# Editing a minibinder against a hydrogenase maturation protease

The target, a hydrogenase maturation protease from Desulfobacterales: MSHNAKKRIVCVGNRYRPEDSAGPMVYDQLVSDRLPRDIEVIDGGLAGLNLLRFIHGADRVVFIDAVNGFGPSNGVIVLDAKDASRHADTIFGHSAGLSYCLRVLPEVHDGKLPEIFVVGIEGTTDPDIILKAASMSLKIAAEGYSLK

The starting binder, 93 residues long: MDEKEVKKLRKELKKLPRRSLETGKFTEKDVVEFLEILKKLLKADAKDGATDGLRDLFKLLIEYVGEQFDDKFTKKLEKLGDEIQKLFNKESQ

Here is the predicted structure of the unmutated complex.
């Protein structure tokens, strides 16, 4: 089934791998609460080719994913698609996941790209950090984000 | 291959996500088709050297096959995958 909402939060990861479970945990947090009517929260599953369909037809997509390489801070970081793509080989490690999807977009997307942001969670699945990521993702999906 | 044919093949790749919209999945036939398009573009683009996005697409396709299909299909793709990898390796010399 194609997704009809123009504003989407796509939670990425493997629920059964602790180091890759932050996205699924944010998904669980988001769907346990009341959501804005114009924002869709999607269990995106494993990072890979399957994520490309969630970009089709959207105005804004917020991906939530576990990240590493941003430093000692155990927290939440926000990247736009350009920054996530540019740092793919240094930030996201060996995964052929979200970063490769974002880099391949010029080859596999027709038409205007939506605004794309990544909410990255590094080094922890502390409930307070999951809640923070969920809250930030909702705000960014609704309003966009400036990385000036 | 002329530039008109290259543009046609690149346009087909741009429609790749549309094949998964209804089911959320790509079929074995879809994967073979995408890999064959990728191979044709690499043979044409090997003269030009502009292949970064195609390499990323290849990695995504191979990972998708390993995650979504059984070993029987993965083995059937081994020769095609090796041919594509060799085309990328020639460009790094």
């Amino acid at each position: 089934m194609s997704h009809n909402a123009k504003k989407r939060i796509v939670c990425v990861g493997n629920r059964y791998r602790p180091e890759d479970s932050a996205g699924p945990m944010v998904y669980d947090q988001l769907v346990s609460d009341r959501l804005p009517r114009d924002i869709e929260v999607i269990d995106g599953g494993l990072a890979g080719l399957n994520l490309l369909r969630f970009i089709h037809g959207a105005d804004r997509v917020v991906f939530i994913d576990a990240v590493n390489g941003f430093g000692p801070s155990n927290g939440v970081i926000v990247l736009d698609a350009k920054d996530a793509s540019r740092h793919a080989d240094t930030i996201f490690g060996h995964s052929a996941g979200l970063s490769y999807c974002l880099r391949v977009l010029p080859e596999v997307h027709d038409g205007k790209l939506p605004e794309i942001f990544v909410v990255g969670i590094e080094g922890t699945t502390d409930p307070d950090i999951i809640l923070k990521a969920a809250s930030m993702s909702l705000k960014i999906a609704a309003e966009g984000y400036s990385l000036k | 291959m002329d530039e008109k044919e290259v543009k046609k093949l690149r346009k087909e790749l741009k429609k790749l996500p549309r094949r998964s919209l209804e089911t959320g999945k790509f079929t074995e036939k879809d994967v073979v088709e995408f890999l064959e398009i990728l191979k044709k573009l690499l043979k044409a683009d090997a003269k030009d050297g502009a292949t970064d996005g195609l390499r990323d697409l290849f990695k995504l396709l191979i990972e998708y096959v390993g995650e979504q299909f059984d070993d029987k299909f993965t083995k059937k793709l081994e020769k095609l995958g090796d041919e594509i990898q060799k085309l990328f390796n020639k460009e790094s010399q």

The target site has a hydrophobic patch (L49, L52, Y100, C101, V104, V108) bordered by charged residues (R53, R103, E107, D110). The binder meets it with helices 1 and 3 and the loop after helix 1. Nothing here is measured; every structure and outcome is a prediction.

Each trial edits the parent, the best binder so far.

## Trial 1

Do R18K, E63D, E67Q and D82A leave predicted affinity intact? No, it drops sharply.

In helix 1, K18 keeps the salt bridge that arginine makes with target D110. In helix 3, the shorter D63 loses target A96, and Q67 only grazes target L46. Position 82 makes no steady contact either way. Elsewhere, binder K14 loses its hydrogen bond to target P106, and binder P17 and E22 lose their contacts with target L52 and M1, respectively. These scattered losses may explain the drop, but cannot be traced to one edit.

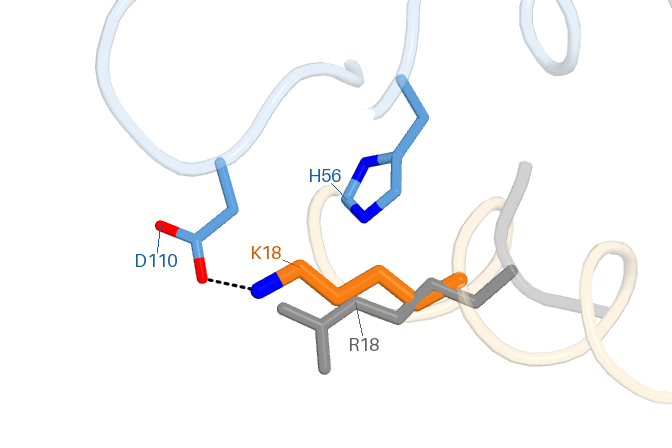
R18K beside target H56 and D110, with the old side chain gray, the new one orange and target residues blue. Here and below, any dashes link polar atoms that lie close in one sampled model; the text follows the consensus of the predictions, so the two can differ.

## Trial 2

Is binding gained or reduced with F26I, L57E, K59R and L60I? Greatly reduced, by prediction.

The variant has no reliable placement on the target. In the parent, binder L57 rests against target V104 and V108, while binder F26 and L60 cover target L49. Burying a glutamate against valines is probably costly, and the isoleucines may fit the patch less well.

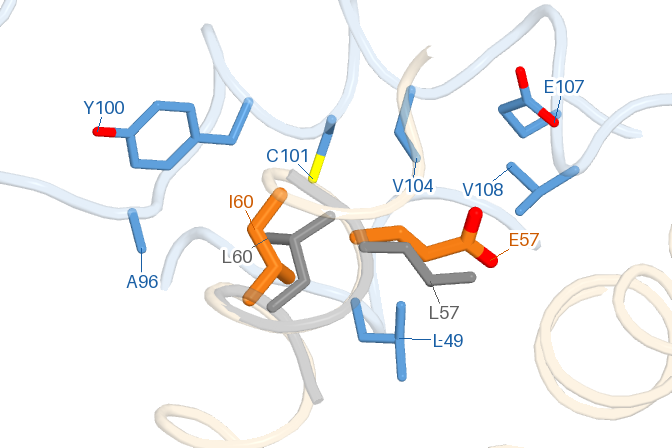
L60I and L57E, overlaid on the parent's pose, near target L49, Y100, V104 and V108.

## Trial 3

Are K14R, D56I, L60I and E67T likely to harm binding? Yes, the predicted harm is large.

R14 lacks the lysine's hydrogen bond to the backbone of target P106. I60 keeps target L49 and Y100 but loses G48, C101 and V104, suggesting that a side chain branched near the backbone fits poorly here. I56 lies against target Y100, R103 and V104, and T67 makes no lasting contact. The binder shifts, gaining polar contacts with target R103 and E107 but losing its salt bridge to D110.

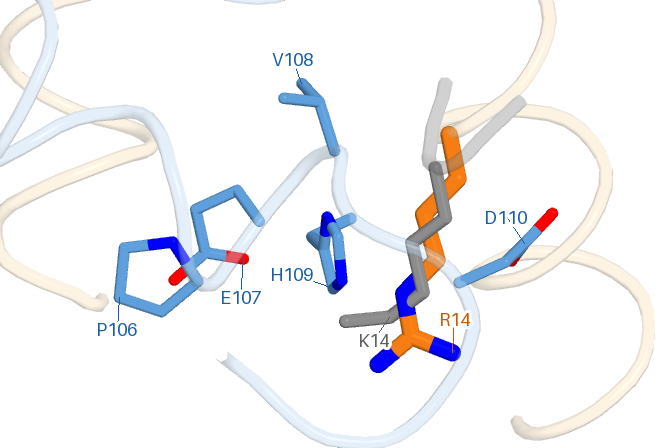
K14R beside target P106, E107, V108, H109 and D110.

## Trial 4

Does the variant with G53T, D56I, K59R and L61I show enhanced affinity over the parent? Yes, predicted affinity is enhanced, and this becomes the parent.

All four edits lie in helix 3. T53 fills space against target V104 and E107, which glycine hardly reaches. I56 gives up a salt bridge to target R103, but still packs against R103 and V104 and adds Y100. R59 gains a hydrogen bond to that tyrosine, while I61 draws back from target L49. Fuller coverage of the target helix plausibly outweighs the losses, though no edit is tested alone.

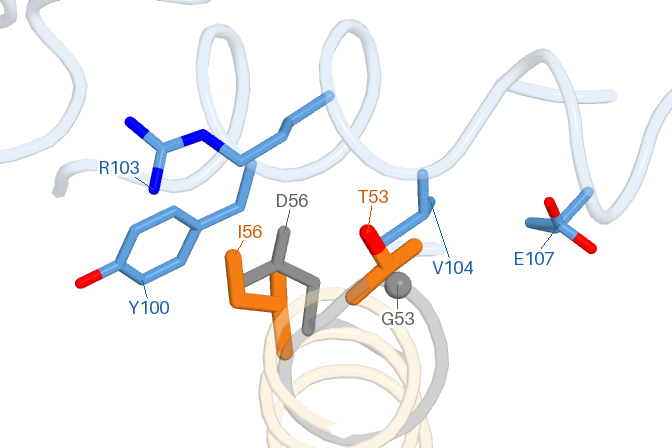
D56I and G53T beside target Y100, R103, V104 and E107.

## Trial 5

Do P17N, R18L, L57I and L60Y preserve affinity? No, computed affinity falls steeply.

No trustworthy complex emerges, so the clues come from the parent. L18 cannot keep the salt bridge to target D110, and N17 brings a polar amide to target L52 and V108. Tyrosine may also be too bulky where binder L60 meets target Y100, C101 and V104.

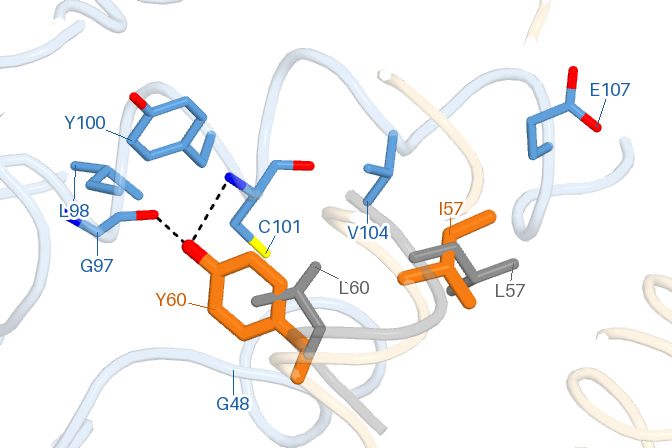
L60Y and L57I near target G48, Y100, C101, V104 and E107.

## Trial 6

Is binding gained or reduced with E22R, F26Y, L60I and I61F? Predicted binding is much reduced.

Y26 retains target L49, F61 contacts it more fully than isoleucine does, and position 22 still only brushes target M1. I60 trades target Y100 and V104 for G48 and L49, and binder K14 loses a backbone hydrogen bond to target D110. As in trial 3, isoleucine at 60 misses target V104, a loss that extra packing on L49 may not repay.

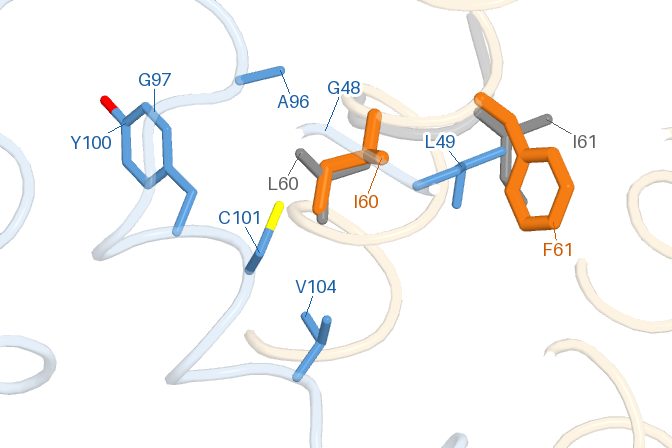
L60I and I61F near target G48, L49, Y100, C101 and V104.

## Trial 7

Are P17E, T23V, F26Y and F34Y likely to be harmful to binding? Yes, they are expected to be very harmful.

The binder's position becomes uncertain. E17 puts a charge where proline touches target L52 and V108, a likely mismatch. Both tyrosines add hydroxyls near the hydrophobic target L49, while position 23 has only a glancing contact with target M1 to lose.

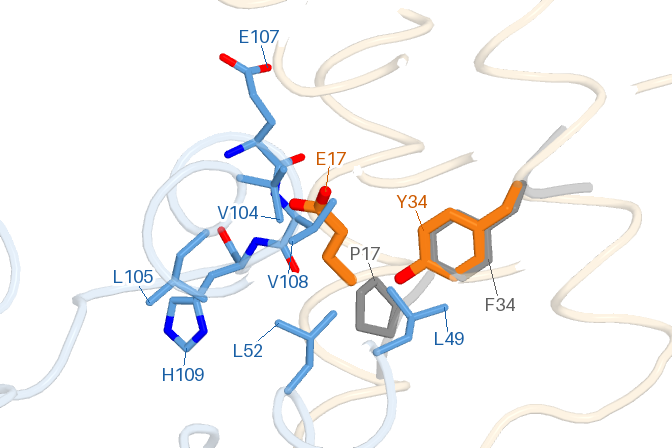
P17E and F34Y, overlaid on the parent's pose, near target L49, L52 and V108.

## Trial 8

Does the variant with K14E, L21E, G24N and L60R bind more tightly than the parent? No, its modelled affinity is greatly diminished.

No convincing bound arrangement appears, and charge offers a possible reason. E14 would face the acidic target E107 and D110, and R60 would enter the hydrophobic patch. E21 removes leucine's packing against target R53 and H56, and N24 may distort the loop whose backbone hydrogen-bonds to that arginine.

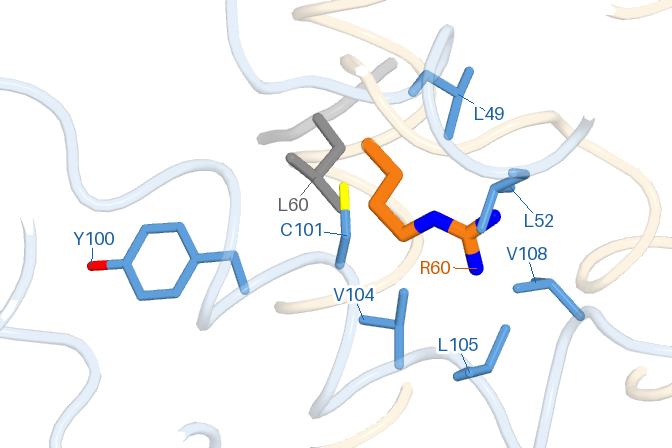
L60R, overlaid on the parent's pose, near target L49, Y100, C101 and V104.

## Trial 9

Do L13E, K15Y, R59I and I61L leave affinity intact? No, predicted affinity drops a long way.

The new contacts cannot be assigned reliably. E13 brings an acid near target E107, Y15 removes a positive charge beside target D110, and I59 cannot make arginine's hydrogen bond to target Y100. I61L restores the starting leucine beside target L49, so it seems a less likely cause.

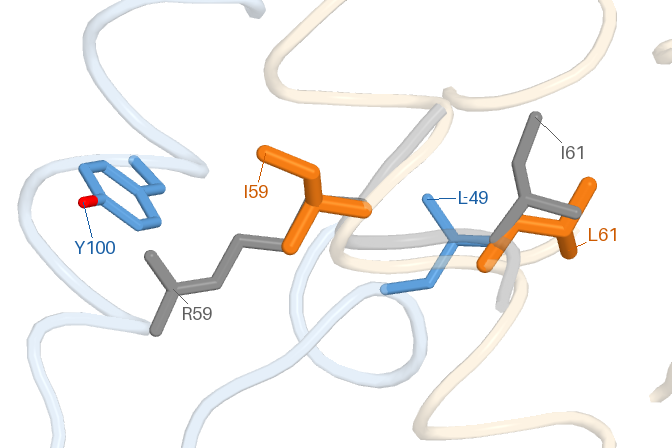
R59I and I61L, overlaid on the parent's pose, beside target L49 and Y100.

## Trial 10

Is binding gained or reduced with K14F, K15Q, P17I and L21T? Computed binding is heavily reduced.

With these helix 1 edits, the binder shifts. F14 and Q15 lose the lysines' contacts with target D110, I17 keeps target V108 but not L52, and T21 leaves target R53 and H56 for L52. Some contacts form elsewhere, but the salt bridges to target E107 and D110 disappear. The lysines may help align this helix with the acidic edge.

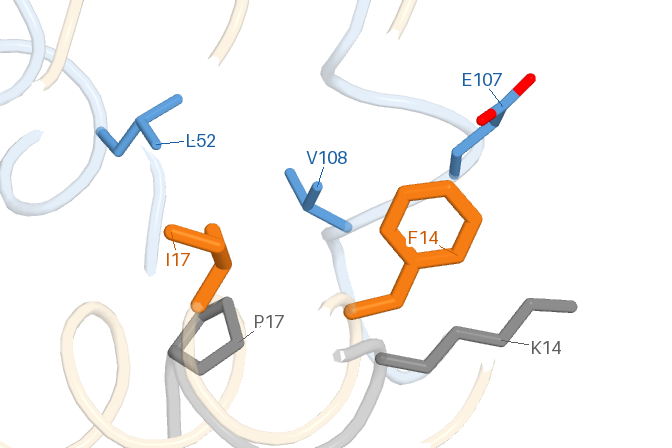
K14F and P17I near target L52, E107 and V108, with the parent overlaid on the new pose.

## Trial 11

Are L13I, K15N, G24D and L60Y likely to harm binding? Yes, severely, according to the prediction.

As in trial 5, a variant carrying Y60 has no dependable placement, consistent with crowding near target Y100 and C101. However, D24 could also disturb the loop's bond to target R53, and N15 removes a charge beside target D110.

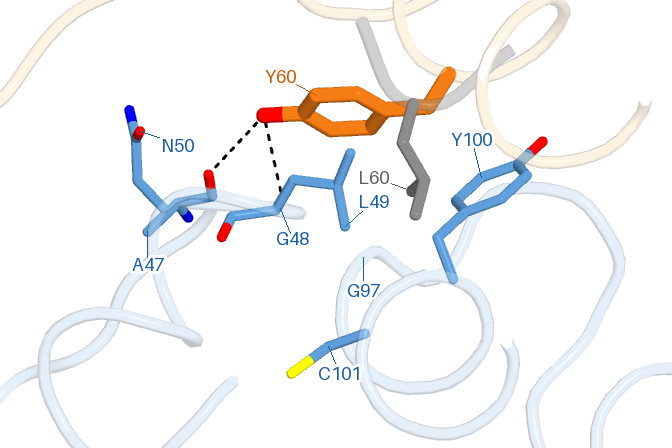
L60Y near target G48, L49, Y100 and C101.

## Trial 12

Does the variant with R18I, F26M, R59M and I61Y show enhanced affinity over the parent? No, predicted affinity is far lower.

I18 touches target D110 but cannot form a salt bridge. M26 loses target L49, and M59 loses both packing and hydrogen bonding to target Y100. Y61 does settle against target L49, apparently too little compensation.

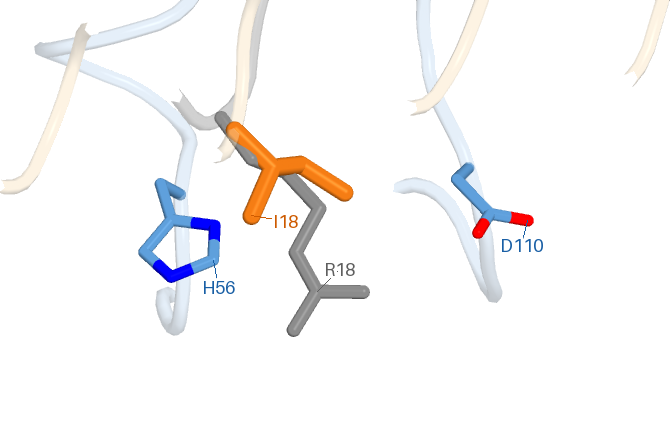
R18I beside target H56 and D110.

## Trial 13

Does affinity survive R10E, P17Q, L57Y and R59M? No, modelled affinity plunges.

The bound geometry is unresolved. E10 replaces a salt bridge to target E107 with probable repulsion. Polar Q17 and bulky Y57 may both spoil packing around target V108, and M59 forfeits arginine's hydrogen bond to target Y100.

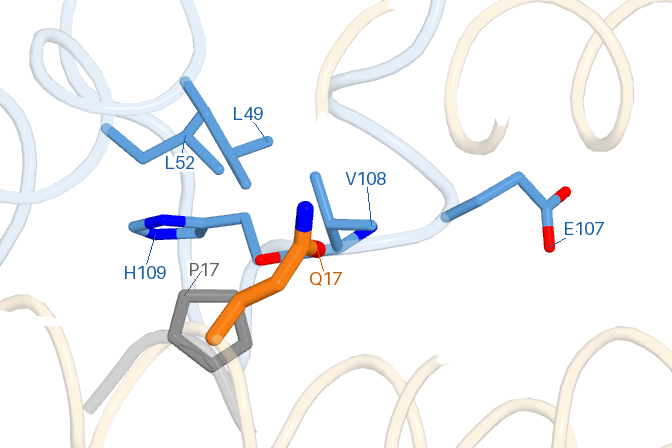
P17Q, overlaid on the parent's pose, near target L49, L52 and V108.

## Trial 14

Is binding gained or reduced with P17F, K47S, A50L and Y64H? Gained, by prediction, and this variant becomes the parent.

F17 keeps proline's partners, target L52 and V108, while offering them a larger nonpolar surface. In helix 3, L50 reaches target E107, which alanine does not. H64 touches target L49 as tyrosine does, and loop position 47 stays off the interface. Binder L21 also gains target L52, although backbone hydrogen bonds to target S2 and D110 are lost. Added packing is a reasonable explanation, with the credit belonging to the set.

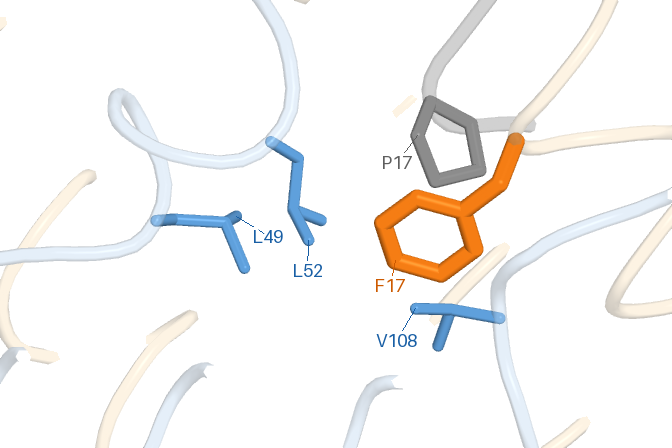
P17F beside target L49, L52 and V108.

## Trial 15

Are K14M, E22S, L50Y and I56W likely to be harmful to binding? Yes, a large loss is predicted.

The variant cannot be placed with confidence. M14 removes a positive charge beside target E107 and D110, along with the group that bonds to target P106. Y50 and W56 may be too large for their places against target E107 and against Y100, R103 and V104, respectively. Position 22 has little contact to lose.

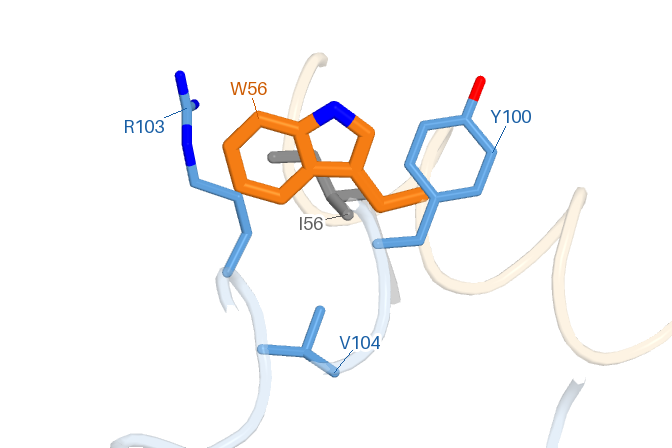
I56W beside target Y100, R103 and V104.

## What this target wants

The best design comes from trial 14 and is predicted to bind far better than the start. It carries P17F, K47S, A50L, G53T, D56I, K59R, L61I and Y64H.

Its sequence: MDEKEVKKLRKELKKLFRRSLETGKFTEKDVVEFLEILKKLLKADASDGLTDTLRILFRLIIEHVGEQFDDKFTKKLEKLGDEIQKLFNKESQ

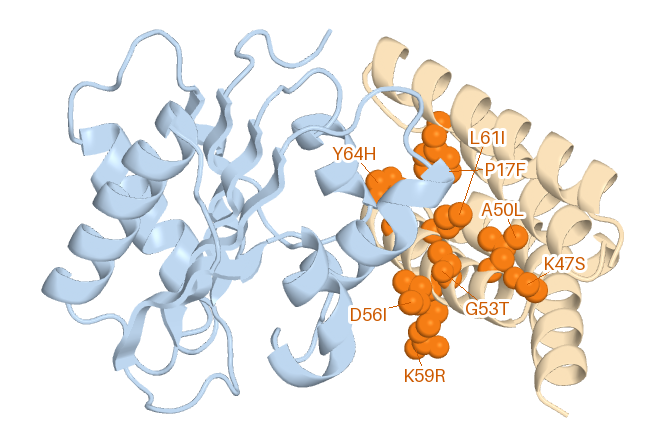
The final complex, with the target pale blue, the binder pale orange and side chains that differ from the start as orange spheres.

The predictions favor closely fitted nonpolar side chains over the central patch: binder L60 against target G48, L49, Y100, C101 and V104, binder F17 and L57 around target V108, and binder F26 on target L49. They also favor medium-sized side chains along helix 3, where L50, T53 and I56 cover the target helix from Y100 to E107.

At the edges, they favor positive binder residues R10, K14 and R18 facing target E107 and D110, with binder L21 and the G24 backbone holding target R53.

They disfavor sets of edits that put charge on the hydrophobic patch, strip positive charge from helix 1, or replace binder L60 with isoleucine, tyrosine or arginine. Because the edits always come in groups, each preference for a single position remains an inference.